Substitutions in a minibinder against DinB

The target is damage-inducible protein DinB from Bacteroidota.

Target sequence: MKDQGFFIDYHVWANKKVLQQLQDLTAEDWNKQLGGSFPTMKALYQHIIEAEYRWLQRWKGVPFAEIPAEMVVDGYASLQTLWLPLMDEQISIAKKRLAADPEEPLHFITGKGLHVTQPFWQTLYQVVNHGTYHRGQVTNMLRMLEKQAVGTDIFLFFRENS

Starting minibinder sequence: MLTREEFRRLTYRVVFKFVKETEKKNGTDDYTTEELFEALKDHPEIREYFGNSDEELKAYVESDDDE

Every structure and outcome described here is a computational prediction, and none has been measured.

1. The binder substitution L36F is strongly disfavored by the calculation. In the starting design, which serves as the parent sequence, L36 in helix 2 rests against target G113. With phenylalanine there, the binder can no longer be placed reliably. Packing on a glycine means lying close to the backbone, so there may be too little room for a rigid ring.

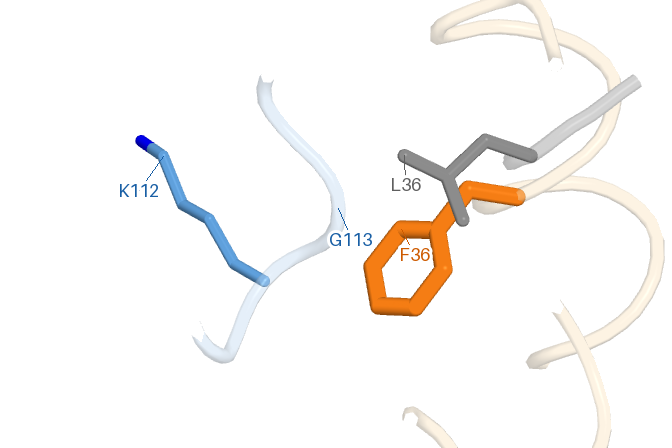
L36F near target K112 and G113, with the variant overlaid on the parent's pose, the old side chain in gray, the new one in orange and target residues in blue. Only one of the repeated predictions is pictured each time, with dashes for its possible hydrogen bonds; some don't hold up in repeat predictions, and the text doesn't count them.

2. V15S, in helix 1, is disfavored. Valine packs against target F64 and K112. Serine keeps both neighbors and adds a hydrogen bond to the K112 backbone, while other contacts shift and binder S63 loses its backbone bond to that lysine. The new bond probably does not make up for having less nonpolar surface beside the target's ring.

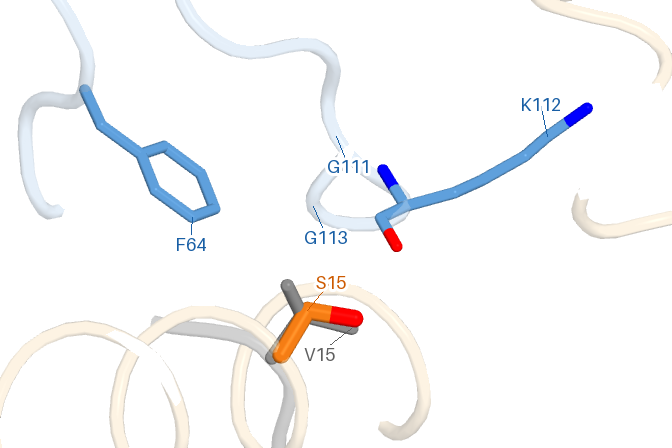
V15S with target F64, G111, K112 and G113.

3. The calculation disfavors F16H. Binder F16, in helix 1, lies across target F64, A65 and E66. Histidine still reaches F64 and E66 and hydrogen-bonds to the F64 backbone, but it loses A65. This target loop seems better served by broad nonpolar coverage than by a smaller, polar ring.

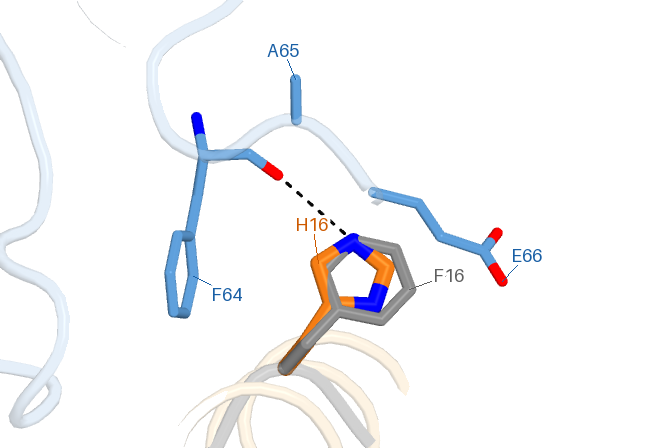
F16H beside target F64, A65 and E66.

4. At the same position, F16I is strongly disfavored. The packing across target F64, A65 and E66 gives way to a complex with no dependable arrangement. Isoleucine is also hydrophobic, so shape appears to matter: a short side chain that branches near the backbone may be unable to stand in for a flat ring.

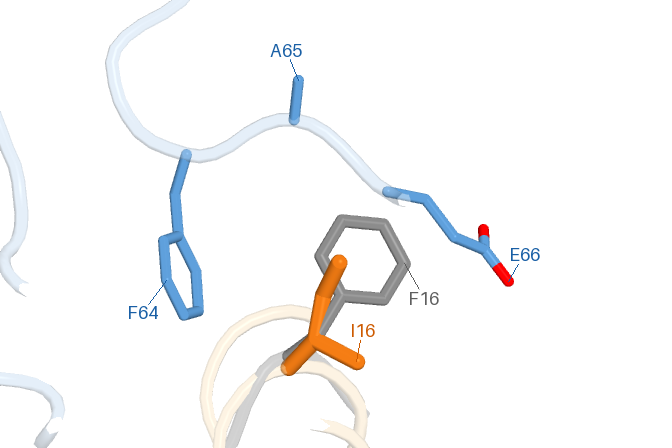
F16I beside target F64, A65 and E66.

5. Pairing E5S with V15I gives a disfavored variant. In helix 1, E5 packs against target F38, whereas the shorter serine only grazes that region. I15 keeps valine's partners, target F64 and K112. Among other shifts, binder Y12 stops packing on target A65. Lost reach at position 5 or added bulk at 15 could be responsible, and this step cannot separate them.

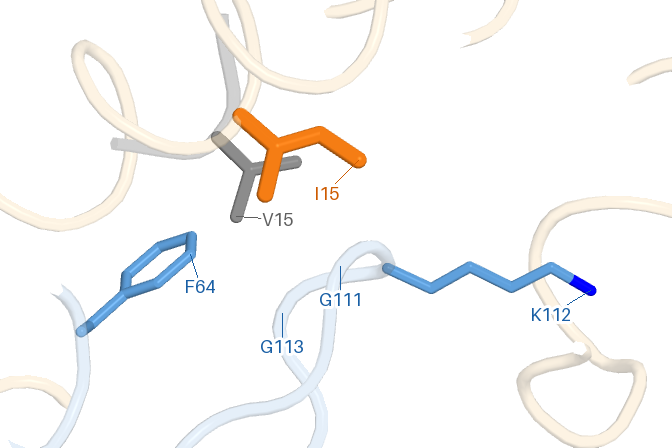
V15I with target F64, G111, K112 and G113.

6. Together, Y12Q and F16N are strongly disfavored. In the parent sequence, Y12 extends from helix 1 to touch target R54, F64, A65, I67 and G111 and to hydrogen-bond with the A65 backbone, while binder F16 covers the adjoining surface. With both rings replaced by polar amides, no trustworthy pose emerges, plausibly because much of the interface's nonpolar center is gone.

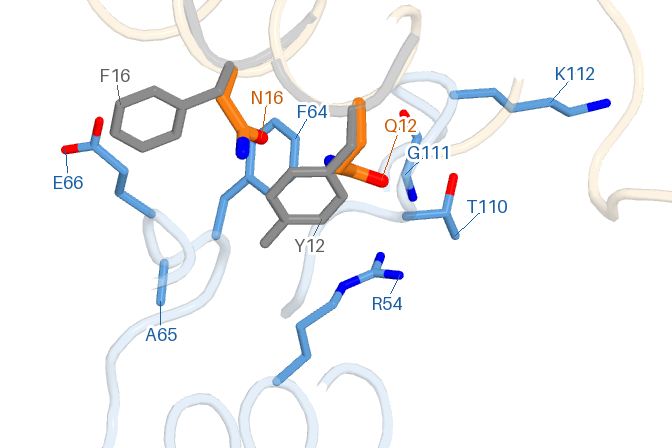
Y12Q and F16N overlaid on the parent's pose, near target R54, F64, A65, E66 and G111.

7. This step combines E5I and F16L, and the calculation disfavors it. I5 retains the contact with target F38. L16 touches target F64 and E66 but misses A65, and binder V19 comes away from F64. The loss of A65 echoes step 3 and suggests that phenylalanine fits this loop better, although E5I may share the cost.

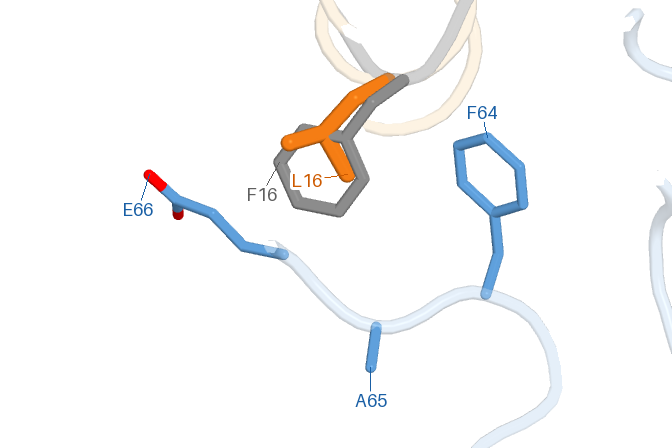
F16L beside target F64, A65 and E66.

8. T11V with D30R is favored by the calculation, and the variant becomes the parent sequence. T11, in helix 1, only brushes target G111 and K112, whereas valine packs against K112. Exchanging a hydroxyl for a methyl probably suits the lysine's hydrocarbon stem. In a binder loop, D30 has no lasting contact with the target, but the longer arginine lies against target H115. Both substitutions add packing, so neither can take the credit alone.

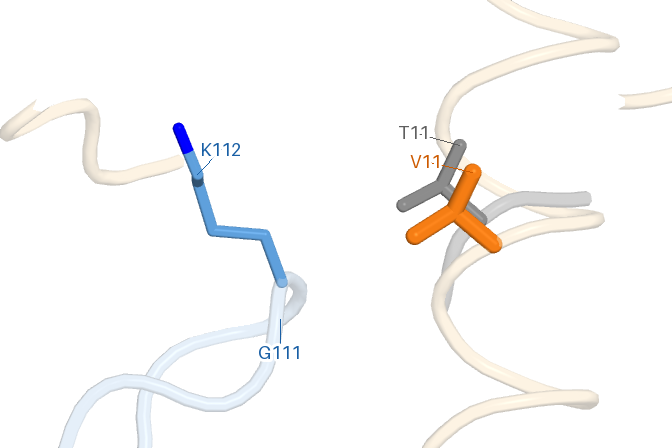
T11V next to target G111 and K112.

9. The calculation strongly disfavors D64V with E67R, both in the binder's C-terminal tail. In the current parent sequence, D64 skims target L114 and E67 hydrogen-bonds to target H130. The variant's placement is too uncertain to read contacts from. The tail becomes markedly less negative, which might be unwelcome near basic target residues such as R54 and K112.

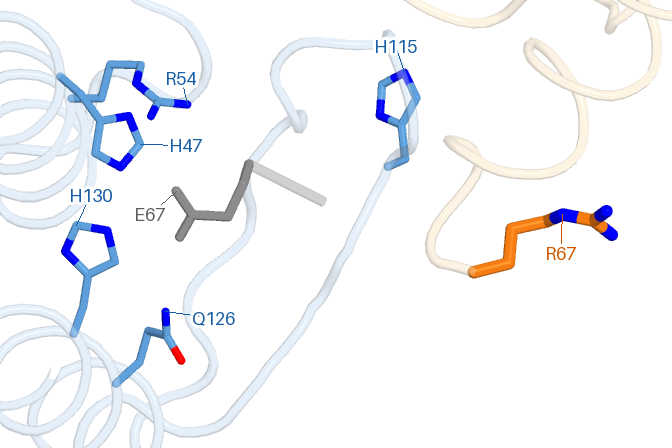
E67R overlaid on the parent's pose, with target H47, R54, H115, Q126 and H130.

10. R4Y and Y12Q, both in helix 1, are disfavored as a pair. Y4 gains a contact with target S37 that R4 lacks. Q12 hydrogen-bonds to target R54 and still touches G111, but gives up tyrosine's contacts with F64, A65 and I67. Binder V11 also leaves target K112. The scattered gains apparently fail to replace one well-surrounded ring.

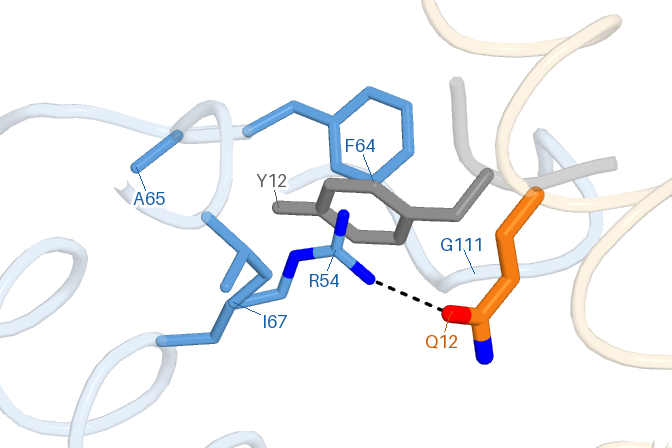
Y12Q among target R54, F64, A65, I67 and G111.

11. Introducing Y12P and V61A yields a disfavored design. Of tyrosine's partners, proline keeps only target G111, and it may also strain helix 1 because it has no backbone NH to donate. In helix 4, alanine loses the faint contact that V61 makes with target L114. Position 12 gives up much more and is the likelier cause, though it is not tested alone.

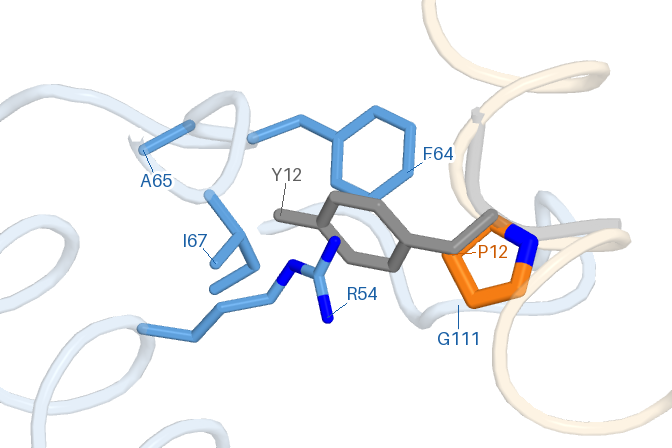
Y12P among target R54, F64, A65, I67 and G111.

12. On its own, R30F is disfavored. Phenylalanine packs against target H115, as arginine does, yet binder V11 loses its contact with target K112. The local contacts do not explain the result. A flexible, charged side chain may simply suit this loop position better than a hydrophobic ring.

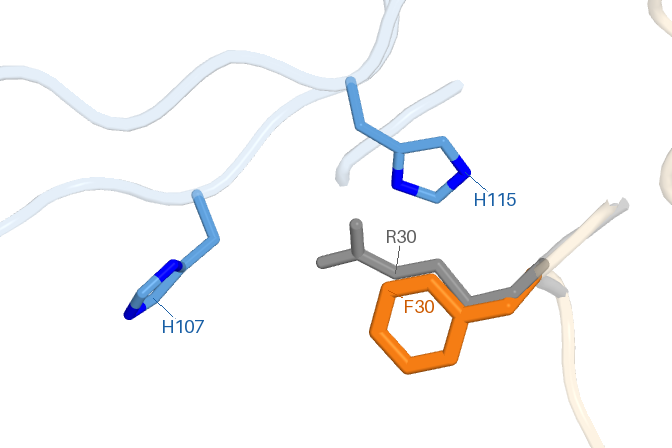
R30F near target H107 and H115.

13. The calculation disfavors V11Q combined with E67N. Q11 trades valine's packing on target K112 for a hydrogen bond to the target G111 backbone, and N67 loses the bond to target H130 without finding another partner. Binder Y12 and V19 also lose packing on target A65 and F64, respectively. As in step 3, a new hydrogen bond does not seem to repay what is surrendered.

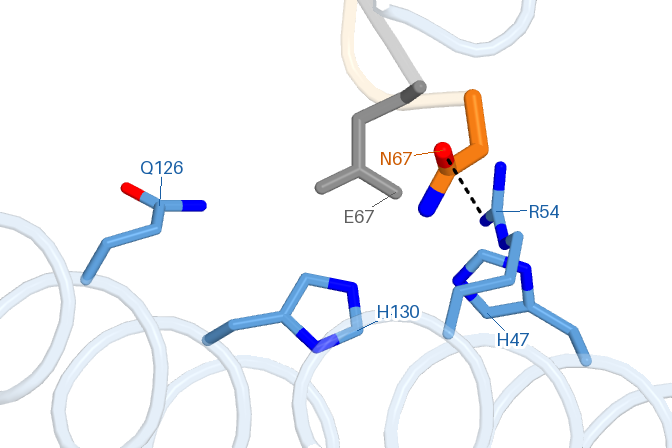
E67N with target H47, R54, Q126 and H130.

14. V19W plus L36E is strongly disfavored. In the parent sequence, V19 in helix 1 touches target F64 and L36 touches target G113, but the variant has no reliable docked position. Tryptophan could crowd the first site, and glutamate could bury a charge against the backbone at the second. Either or both may be at fault.

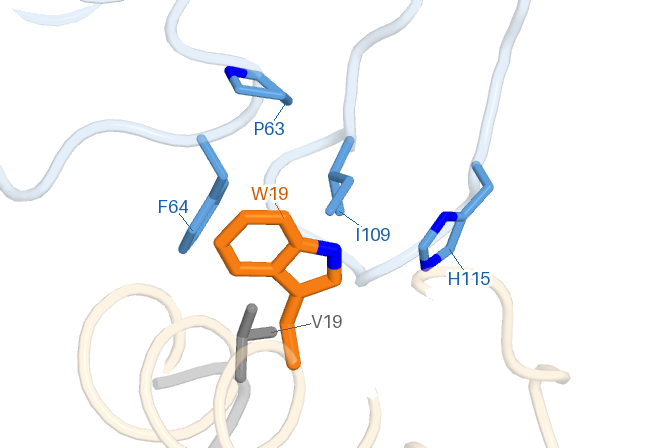
V19W near target P63, F64, I109 and H115.

15. With Y12W and D64W, the design is strongly disfavored. The model no longer settles on a convincing complex. Tryptophan is aromatic, but it is bulkier than tyrosine and lacks its hydroxyl, so it may fit poorly among target R54, F64, A65 and I67. The other tryptophan, replacing a residue that hardly meets target L114, could also contribute.

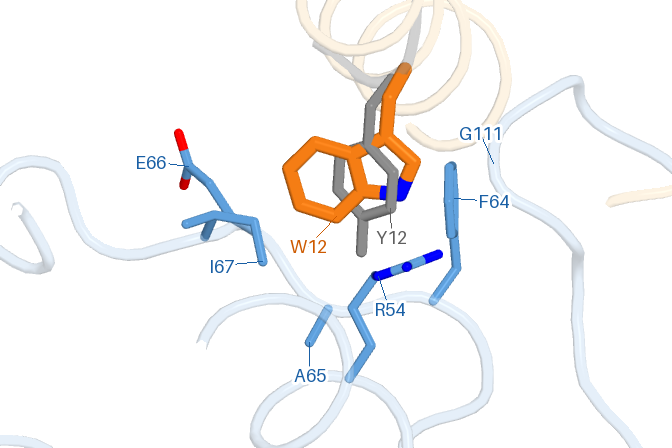
Y12W overlaid on the parent's pose, among target R54, F64, A65, I67 and G111.

16. The calculation strongly disfavors D29S with L36Y. At loop position 29, serine keeps the backbone hydrogen bond to target H115 but loses aspartate's packing there. Y36 keeps target G113 and adds both packing and a hydrogen bond to target K112. Meanwhile, binder V15 loses K112 and binder V19 loses target F64. Read alongside step 1, this suggests that a ring at position 36 disturbs the seating of helix 1.

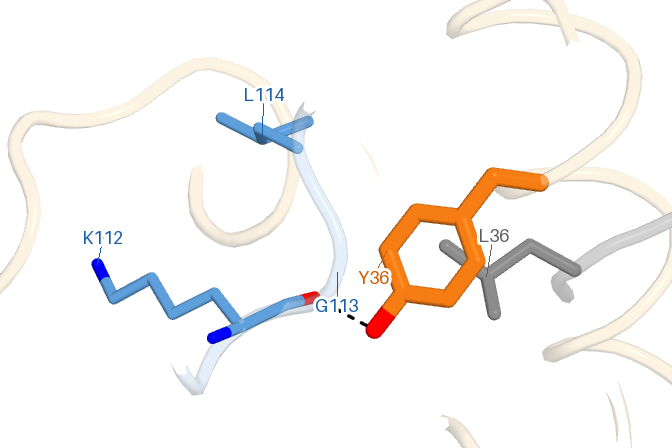
L36Y beside target K112, G113 and L114.

17. The single substitution E67V is favored, and it joins T11V and D30R in the parent sequence. Glutamate's hydrogen bond to target H130 disappears, and the backbone of V67 bonds to target R54 and R58. Nearby, binder D65 forms a salt bridge with target K112, while binder D66 packs against that lysine and bonds to its backbone. The benefit therefore seems indirect, with the tail settling where its backbone and remaining acidic residues are more useful.

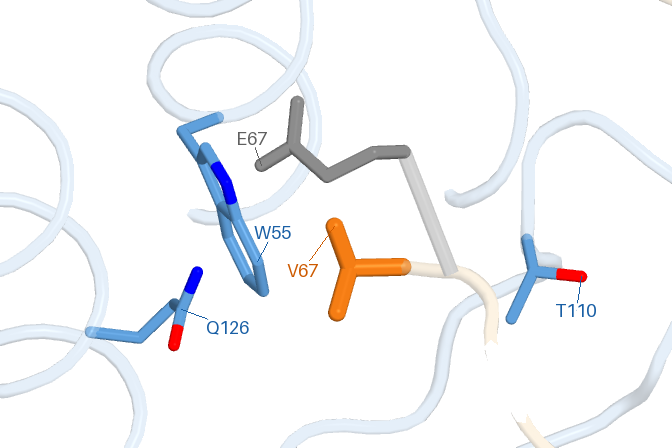
E67V with the earlier binder overlaid on the new pose, near target W55, T110 and Q126.

18. R8H together with Y31N is strongly disfavored. In helix 1, histidine loses only the glancing contact of R8 with target H47. In the loop, N31 preserves the hydrogen bond to the target G113 backbone but loses tyrosine's packing on G113 and H115. Binder E5, V11 and Y12 also shed contacts, despite gains at R4 and L36. Position 31 probably needs its ring as well as its hydrogen bond, although an effect of R8H cannot be excluded.

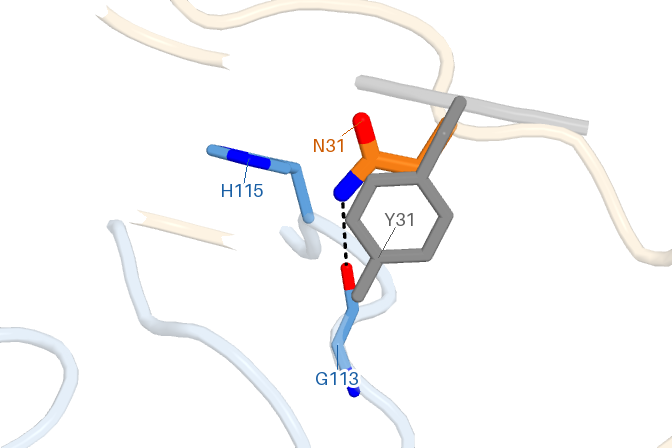
Y31N with the earlier binder overlaid on the new pose, beside target G113 and H115.

19. The pair R30K and D66P is disfavored. In the current parent sequence, R30 packs on target H115 and also hydrogen-bonds to target H107, and lysine retains only the packing. P66 still touches target T110, but loses aspartate's packing on K112 and its bonds to the G111 and K112 backbone. Binder V67 also lets go of target R58. Arginine's hydrogen-bonding group and the tail's geometry may both matter.

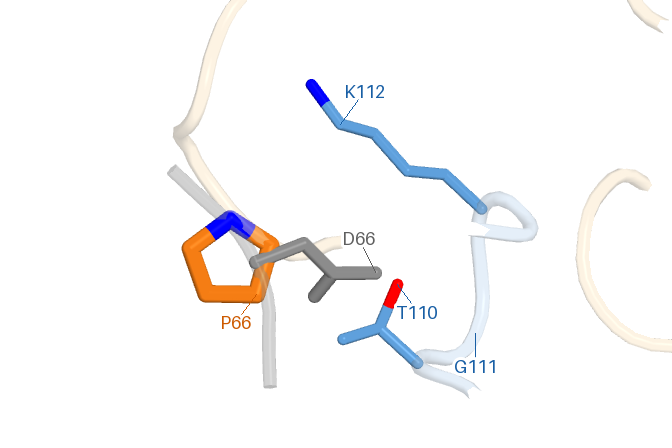
D66P next to target T110, G111 and K112.

The best design overall is the parent sequence from step 17, carrying T11V, D30R and E67V. The calculation strongly favors it over the starting design and predicts its interface with confidence.

Final sequence: MLTREEFRRLVYRVVFKFVKETEKKNGTDRYTTEELFEALKDHPEIREYFGNSDEELKAYVESDDDV

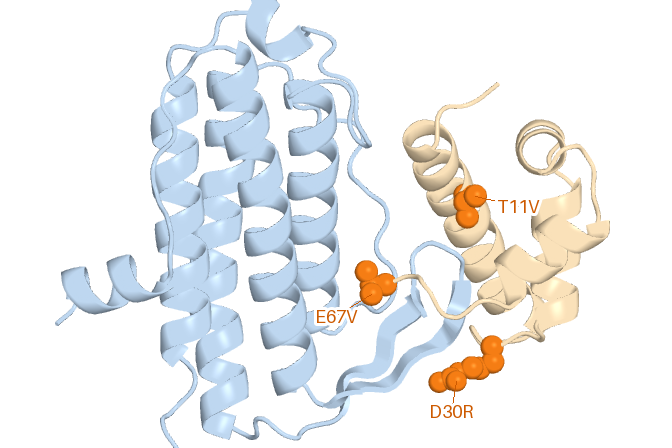
The whole final complex, with the target in pale blue, the binder in pale orange and the side chains from T11V, D30R and E67V as orange spheres.

The predictions favor a binder that lays helix 1 against the target loops around F64 and K112. On the binder, this calls for tyrosine at 12, phenylalanine at 16 and compact, nonpolar valines at 11 and 15. Earlier in that helix, E5 packs on target F38, and R9, which is never varied, pairs with target E50.

Along the target strand from G113 to H115, the preferred binder offers a backbone hydrogen bond from D29, arginine at 30, the ring of Y31 and a medium-sized aliphatic leucine at 36. Target K112 is a hub, also engaged by binder Y60, S63, D65 and D66. In the tail, the predictions favor acidic residues at 65 and 66 followed by valine, whose backbone meets target R54 and R58.

The calculations argue against replacing binder F16, putting serine at 15, or putting phenylalanine at 30 or 36. Paired substitutions give less direct warnings against replacing Y12 or Y31, placing a charge at 36, and adding arginine or proline to the tail. Against this target, a new hydrogen bond is generally not favored when it comes at the expense of close nonpolar packing.